Tuning a nanobody against a Bacteroidota cAMP-binding domain

The target is a Bacteroidota protein annotated as the cAMP-binding domain of CRP or a regulatory subunit of cAMP-dependent protein kinases.

Target sequence: MQKFIDHIKRYVVLNETETQFLISKVNVLTVKKKEFLLQEGNVCKANYFVEEGLLRMFFINEKGVEQITQFALENWWLSDYMSFTKQLNAQFCIQAVEQSEVIAIPYYIQDELFEKLPQLEKYFRMVMQRAYAASQMRFKYFYDYSKEENYRQFVSLFPEFVQRIPQYMLASYLGLTPEYLSELRKKN

Starting nanobody, numbered sequentially along the chain: QVQLQESGGGLVQAGGSLRLSCAASGNITSRDVMGWYRQAPGKEREFVASINYGGDANYADSVKGRFTISRDNAKNTVYLQMNSLKPEDTAVYYCAVTRPLSDYLWDVETYWGQGTQVTVSS

Predicted structure:
């Protein structure tokens, strides 16, 4: 739980009493590789923070193919936010890519959490703003650059992440076929 | 935050060579990726080459084998050695620095130079 607390403390002040209150309200989950935190059609009951490991979010398209829309590494939050905030059926799956330790904030604890720790509203606003900005840049890159250019830029910017995931997941995430990604790798 | 100044452009005959330089002022970090882009008249800006702090380089297919990118981390300078130049290489060449802003993927910012003209005559 150390990364979770330290990440919050980057943005807001938490004293020891407040820290213990927060810890008492969240759940620590160990999720095995390929285990689901959320399946499409179920309600997303928690917002998830990655303490250790790696999660992916994806949906199954009309052709039965997995389309990965997001990864979450350490210090990331991940949920199907429409499902979480409205308690409606999820449109996405959330699954562990490797064995992971995850901090879950249940939906039904949020009112009490923000009432007792109002500084967490600033924390989540700032975190969500950065996540939204990252999503906007991902879309911009997809419009501004070819698939090959996106692959080369992504590998240049995030080499450690690229090494951490199976290549077919990287292909899905970048909008490539596994065969085309394999060809691009050989040209290096 | 980051200011970029290109130099080394000019007029050269086909088959010739040019070496572009781009000096970055401001704080460059080991996570910053330096690169070159180009824009021909009436065309969109396109990727040419990039290089990370560790020296790993990437090239567009159209320049691979003819262009070499390098960087001097001590001087915060990136270079583009351009050999076997073709008229199709005629463009304004822009230096770029792309910086990760957080732990999030795609949470990046790109800083651009003013550009330097490269003209390759036949």
């Amino acid at each position: 739980m150390q990364k979770f607390i330290d990440h919050i403390k980057r943005y807001v002040v938490l004293n020891e009493t407040e820290t213990q209150f927060l810890i008492s309200k969240v759940n620590v989950l160990t999720v095995k590789k390929k285990e689901f935190l959320l399946q499409e059609g179920n309600v997303c009951k928690a917002n998830y923070f990655v303490e250790e490991g790696l999660l992916r979010m994806f949906f199954i398209n009309e052709k039965g193919v997995e389309q990965i829309t997001q990864f979450a590494l350490e210090n990331w939050w991940l949920s199907d936010y429409m499902s979480f905030t409205k308690q409606l059926n999820a449109q996405f799956c959330i699954q562990a890519v490797e064995q992971s330790e995850v901090i879950a904030i249940p939906y039904y604890i949020q009112d009490e959490l923000f009432e007792k720790l109002p500084q967490l509203e600033k924390y989540f606003r700032m975190v969500m703003q950065r996540a939204y900005a990252a999503s906007q840049m991902r879309f911009k890159y997809f419009y501004d650059y070819s698939k090959e250019e996106n692959y080369r830029q992504f590998v240049s910017l995030f080499p450690e992440f690229v090494q951490r995931i199976p290549q077919y997941m990287l292909a899905s995430y970048l909008g490539l076929t596994p065969e085309y990604l394999s060809e691009l790798r050989k040209k290096n | 935050q980051v200011q970029l100044q290109e130099s080394g452009g000019g007029l050269v005959q086909a088959g010739g060579s040019l070496r572009l330089s781009c000096a970055a002022s401001g704080n460059i970090t080991s996570r910053d990726v330096m690169g070159w882009y180009r824009q021909a008249p009436g065309k969109e800006r396109e990727f040419v080459a990039s290089i990370n702090y560790g020296g790993d380089a990437n090239y567009a297919d159209s320049v691979k084998g003819r262009f070499t990118i390098s960087r001097d981390n001590a001087k915060n300078t990136v270079y583009l050695q351009m050999n076997s130049l073709k008229p199709e290489d005629t463009a304004v060449y822009y230096c770029a620095v792309t910086r990760p802003l957080s732990d999030y993927l795609w949470d990046v910012e790109t800083y651009w130079g003013q550009g330097t003209q490269v003209t390759v005559s036949s």

All structures and binding effects here are computed predictions, not experimental measurements.

Problem: The first round combines S50T in the binder's CDR2 with L101V, D103F and Y104W in CDR3. How does this compare with the start?

Solution: The variant is strongly disfavored by the calculation, and no reliable pose emerges. In the starting design, binder D103 forms a salt bridge with target R10 and hydrogen bonds with N75 and W76, while binder Y104 rests against target W76, R130 and A131. Larger aromatics may not fit there, but no single swap can be blamed.

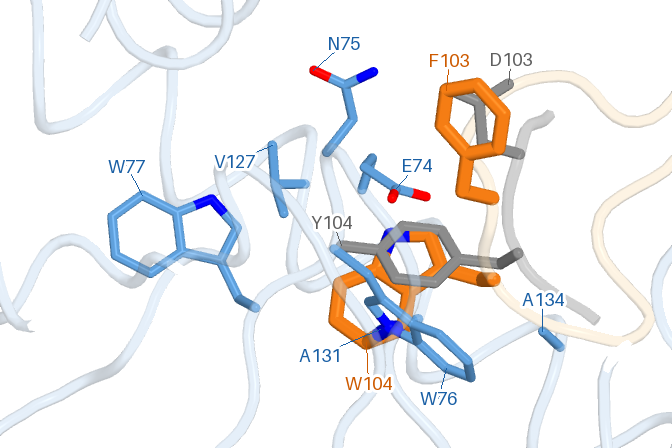
Y104W and D103F near target N75, W76 and A131, with old side chains gray, new ones orange and target residues blue. Here and below, any dashes link polar atoms that lie close in one sampled model; the text follows the consensus of the predictions, so the two can differ.

Problem: What does E109Y, in CDR3, do to the starting design?

Solution: It outperforms the start in silico and becomes the best design so far. Neither side chain keeps up any contact with the target, and binder D103 loses its hydrogen bond to target N75, so the contacts do not explain the gain.

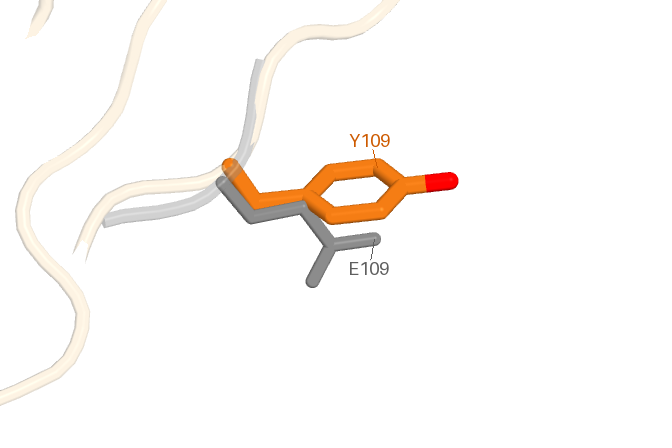
E109Y, with no target residue near enough to draw.

Problem: With Y109 kept, how does V33H in CDR1 fare?

Solution: The variant is expected to be a weaker binder and is dropped. The valine lies against target S156 and L157, whereas the histidine finds no lasting partner. The pose shifts, pulling binder Y37 off target Y145. A larger, polar ring probably suits this spot less well.

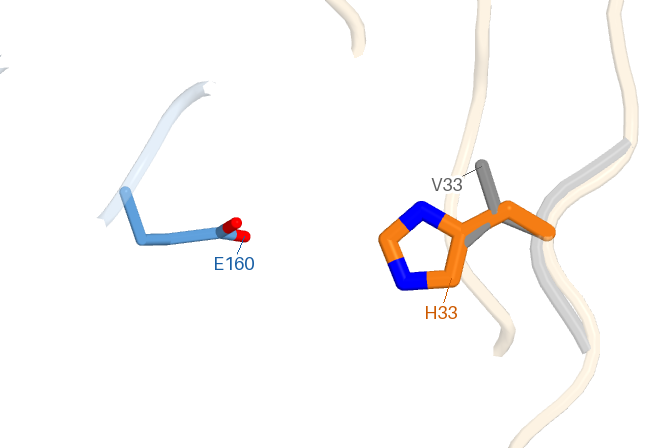
V33H near target E160, with the old binder overlaid on the new pose.

Problem: What follows from L105N in CDR3?

Solution: The predicted effect is negative, and leucine stays. It sits among target W76, F154, F158, F161 and Y173. Asparagine hydrogen bonds to Y173 but loses F158, and the new bond probably cannot repay the cost of burying an amide among aromatic rings.

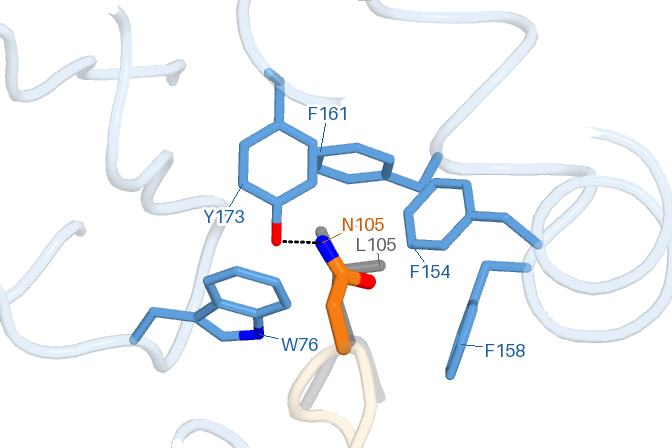
L105N among target W76, F154, F158, F161 and Y173.

Problem: And what about L105P at the same position?

Solution: This variant is expected to be a much stronger binder and is now the best design so far. Proline keeps target W76, F154 and F161 while giving up F158 and Y173. Nearby, binder P100 reaches target F158 and binder Y104 hydrogen bonds to target Q70. The compact, nonpolar ring may hold the loop in a shape that fits the aromatic pocket.

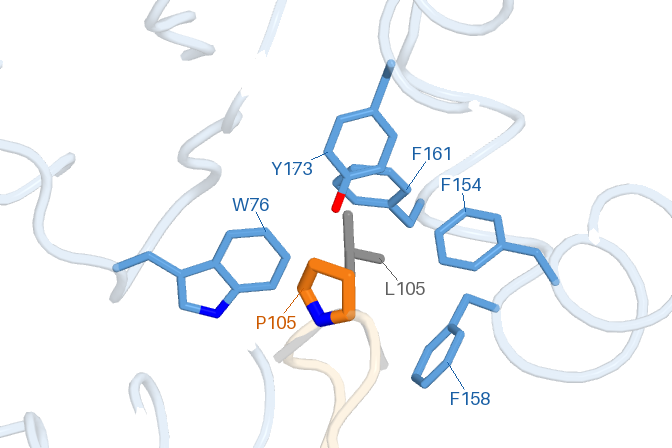
L105P beside target W76, F154, F158, F161 and Y173.

Problem: Building on Y109 and P105, what comes of D56T, N58Y and Y59R in CDR2 with S102H in CDR3?

Solution: The set underperforms badly in silico and is discarded. Binder N58 touches target R152 and hydrogen bonds to the E149 backbone, while tyrosine meets target N188 instead. Binder Y37 and F47 also leave target Y145. These losses may outweigh a new hydrogen bond from binder H102 to target R130.

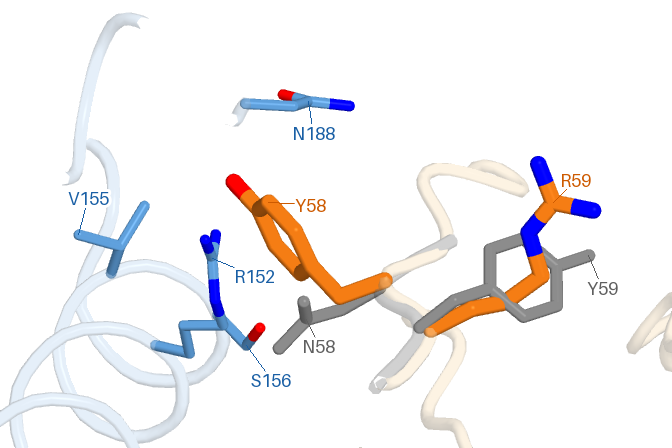
N58Y and Y59R near target R152, S156 and N188, with the old binder overlaid on the new pose.

Problem: How does the same design respond to S50L in CDR2 with T98I, Y104R and V108I in CDR3?

Solution: The calculation favors the combination, and all four swaps carry forward. Where serine only grazes target Q153, leucine covers Q153, S156 and L157. Binder I98 keeps target L157, and binder I108 keeps target M137, Y141 and F158. Binder R104 still lies along target W76, A131 and A134, without the hydrogen bond to Q70. Extra nonpolar coverage may help, though this round cannot apportion credit.

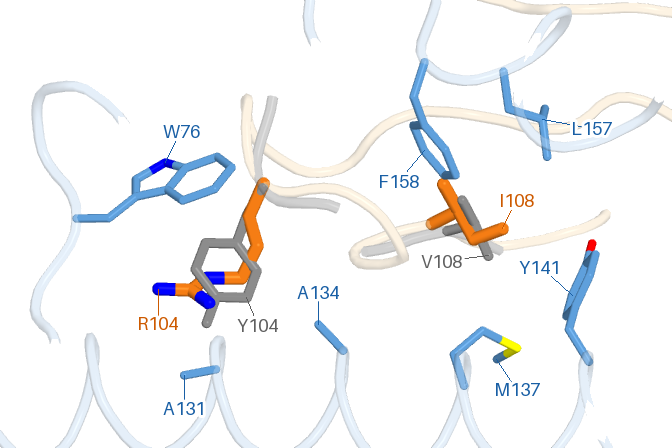
Y104R and V108I with target W76, A131, A134, M137, Y141 and F158.

Problem: Starting from this new best design so far, what does L50R do?

Solution: Its predicted effect is strongly negative, so it is not kept. Arginine retains target Q153 but loses S156 and L157. A long, charged side chain is likely a poor cover for this uncharged stretch of helix, especially with target R152 close by.

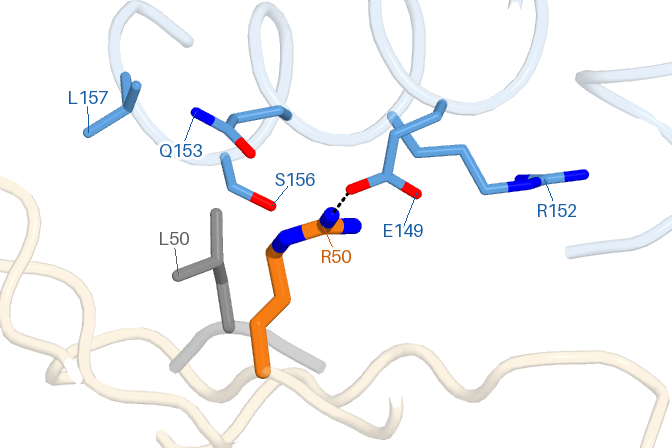
L50R near target R152, Q153, S156 and L157.

Problem: What is the result of Y59F in CDR2 with I98V, D103S and P105Y in CDR3?

Solution: The variant is expected to be a far weaker binder and is set aside. Binder F59 and V98 keep their predecessors' contacts, and S103 hydrogen bonds to target W76. Binder Y105 adds target F71 and Y173 but loses F154. Giving up proline's rigidity may matter, although the swaps are not separated here.

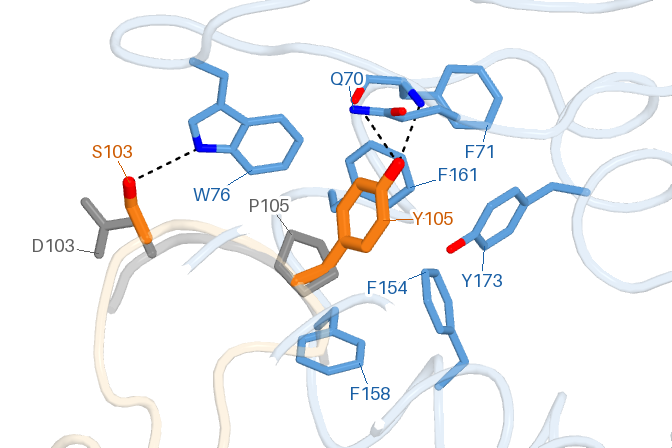
P105Y and D103S among target F71, W76, F154, F161 and Y173.

Problem: How do L50M and Y59N in CDR2 fare alongside L101G and T110S in CDR3?

Solution: They underperform by a wide margin in silico, and none is retained. Binder M50 reaches the same target residues as leucine, and positions 59 and 110 remain peripheral. Binder G101 loses a faint contact with target R130, while binder S102 comes off R130 and binder W106 off target F142. Glycine may loosen CDR3, but the cause is uncertain.

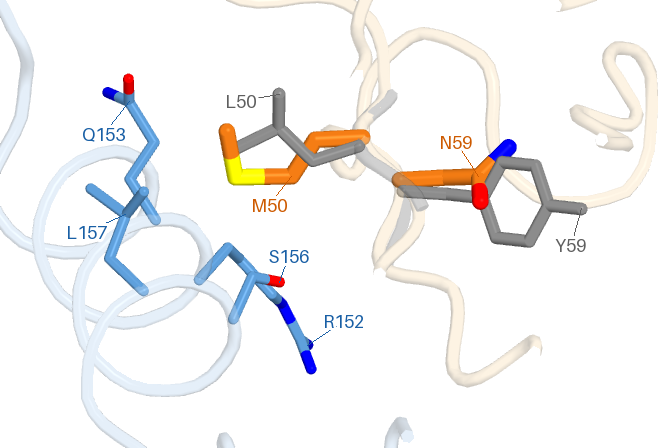
L50M and Y59N near target R152, Q153, S156 and L157.

Problem: What happens when L50S alone restores the original serine in CDR2?

Solution: The calculation heavily disfavors it, and leucine remains. Serine lets go of target Q153, S156 and L157, and binder F47 loses its backbone hydrogen bond to target E149. This isolates L50 as important in the present design, probably because it fills space that serine leaves empty.

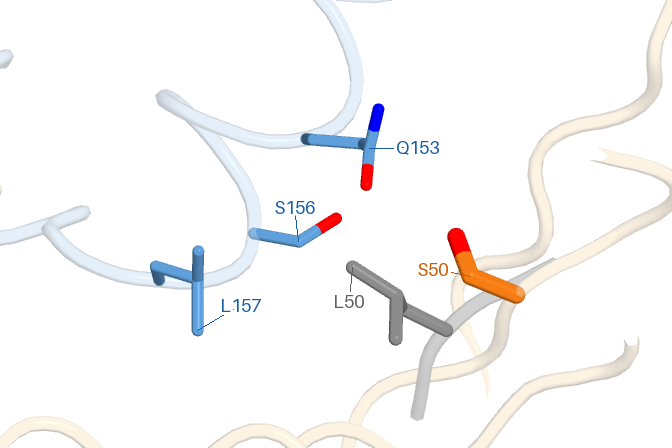
L50S facing target Q153, S156 and L157.

Problem: What does L101P do in CDR3?

Solution: The predicted effect is sharply negative, with no dependable pose, and the swap is rejected. The leucine only brushes target R130, so lost contact hardly explains this. Proline may force an unsuitable backbone shape here. The valine and glycine variants, though mixed with other swaps, are also consistent with a role for L101 in shaping the loop.

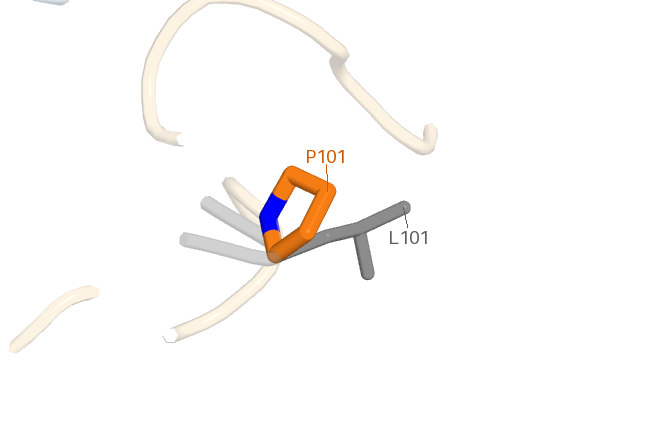
L101P overlaid on the earlier design's pose, with no target residue near enough to draw.

Problem: How does Y59Q in CDR2 work out with S102A, D107Y and I108K in CDR3?

Solution: This variant falls far behind in silico and goes no further. Binder Y107 spreads over target R130, A133 and A134 but cannot form aspartate's salt bridge with R130. Binder K108 hydrogen bonds to target Y141 and Q153 yet abandons the nonpolar M137 and F158. Either trade could be costly, as could binder A102's lighter contact with target R130.

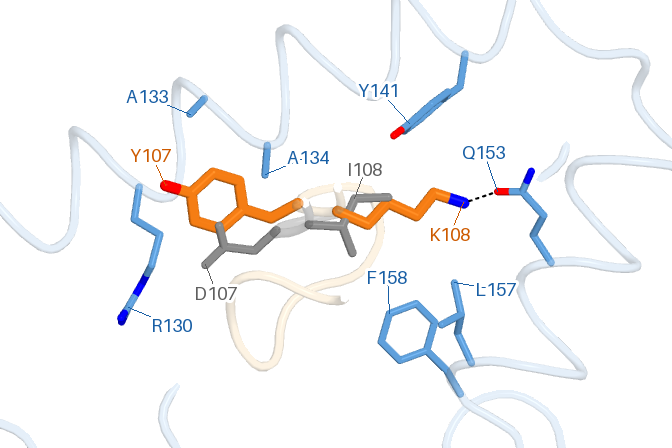
I108K and D107Y near target R130, A134, Y141, Q153 and F158.

Problem: What is the effect of N58L in CDR2?

Solution: A much weaker binder is expected, so asparagine stays. In the best design so far, it hydrogen bonds to target S156. Leucine touches target R152, V155 and S156 but cannot make that bond, and binder L50 slips off target L157. Together with the tyrosine variant, this suggests a preference for a small polar side chain.

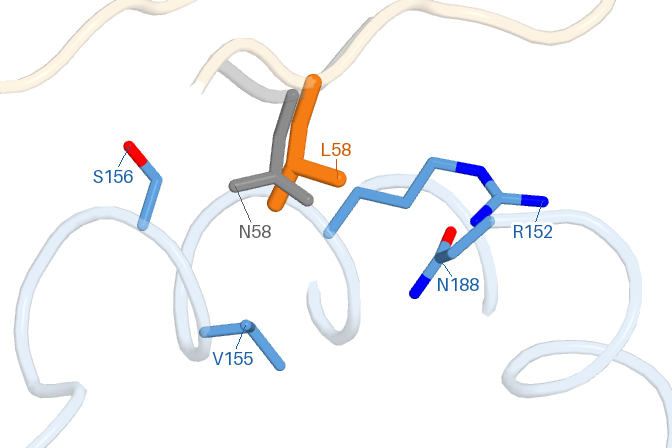
N58L beside target R152, V155 and S156.

Problem: What about Y59D, next door in CDR2?

Solution: The predicted effect is about neutral, and the best design so far stands. Both side chains only skim target R152. This tolerance suggests that position 59 is not the main trouble in the combined rounds that alter it.

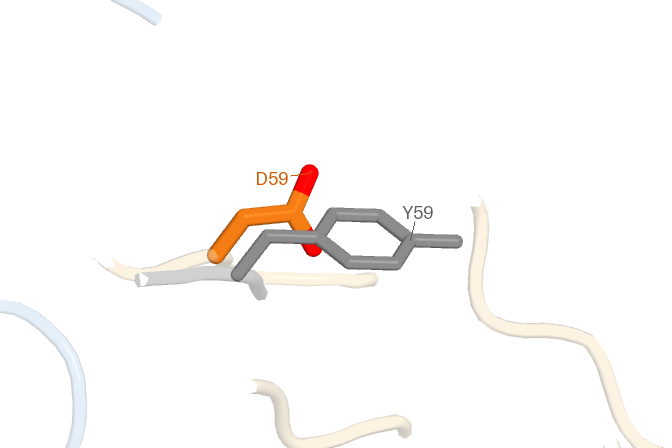
Y59D, with no target residue near enough to draw.

The overall best design carries S50L, T98I, Y104R, L105P, V108I and E109Y. It is strongly favored over the start by the calculation, and its interface is predicted with confidence.

Final sequence: QVQLQESGGGLVQAGGSLRLSCAASGNITSRDVMGWYRQAPGKEREFVALINYGGDANYADSVKGRFTISRDNAKNTVYLQMNSLKPEDTAVYYCAVIRPLSDRPWDIYTYWGQGTQVTVSS

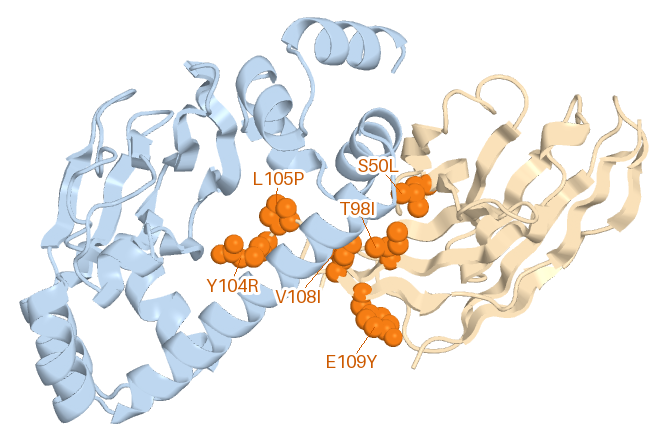
The final complex, with the target pale blue, the binder pale orange and side chains that differ from the start as orange spheres.

Against this target, the predictions favor a CDR3 that fills the aromatic pocket. Compact binder P105 sits among target W76, F154, F158 and F161. Binder W106, never swapped, lies against target Y141, F142 and F154 and hydrogen bonds to Y173. Nonpolar binder I108 covers target M137, Y141 and F158, and acidic binder D107 pairs with target R130, though neither is tested alone.

Along the target helix bearing Q153, S156 and L157, the predictions favor nonpolar side chains at binder positions 33, 50 and 98, especially leucine at 50, with asparagine at 58 for its hydrogen bond. Binder framework residues Y37, F47 and D61 extend the interface across target Y145, E149 and R152. Away from the contacts, binder L101 and Y109 are worth keeping, while position 59 appears tolerant.

The calculations argue against histidine at binder position 33, serine or arginine at 50, leucine at 58, proline at 101 and asparagine at 105. They also caution against trading nonpolar fit for an extra hydrogen bond.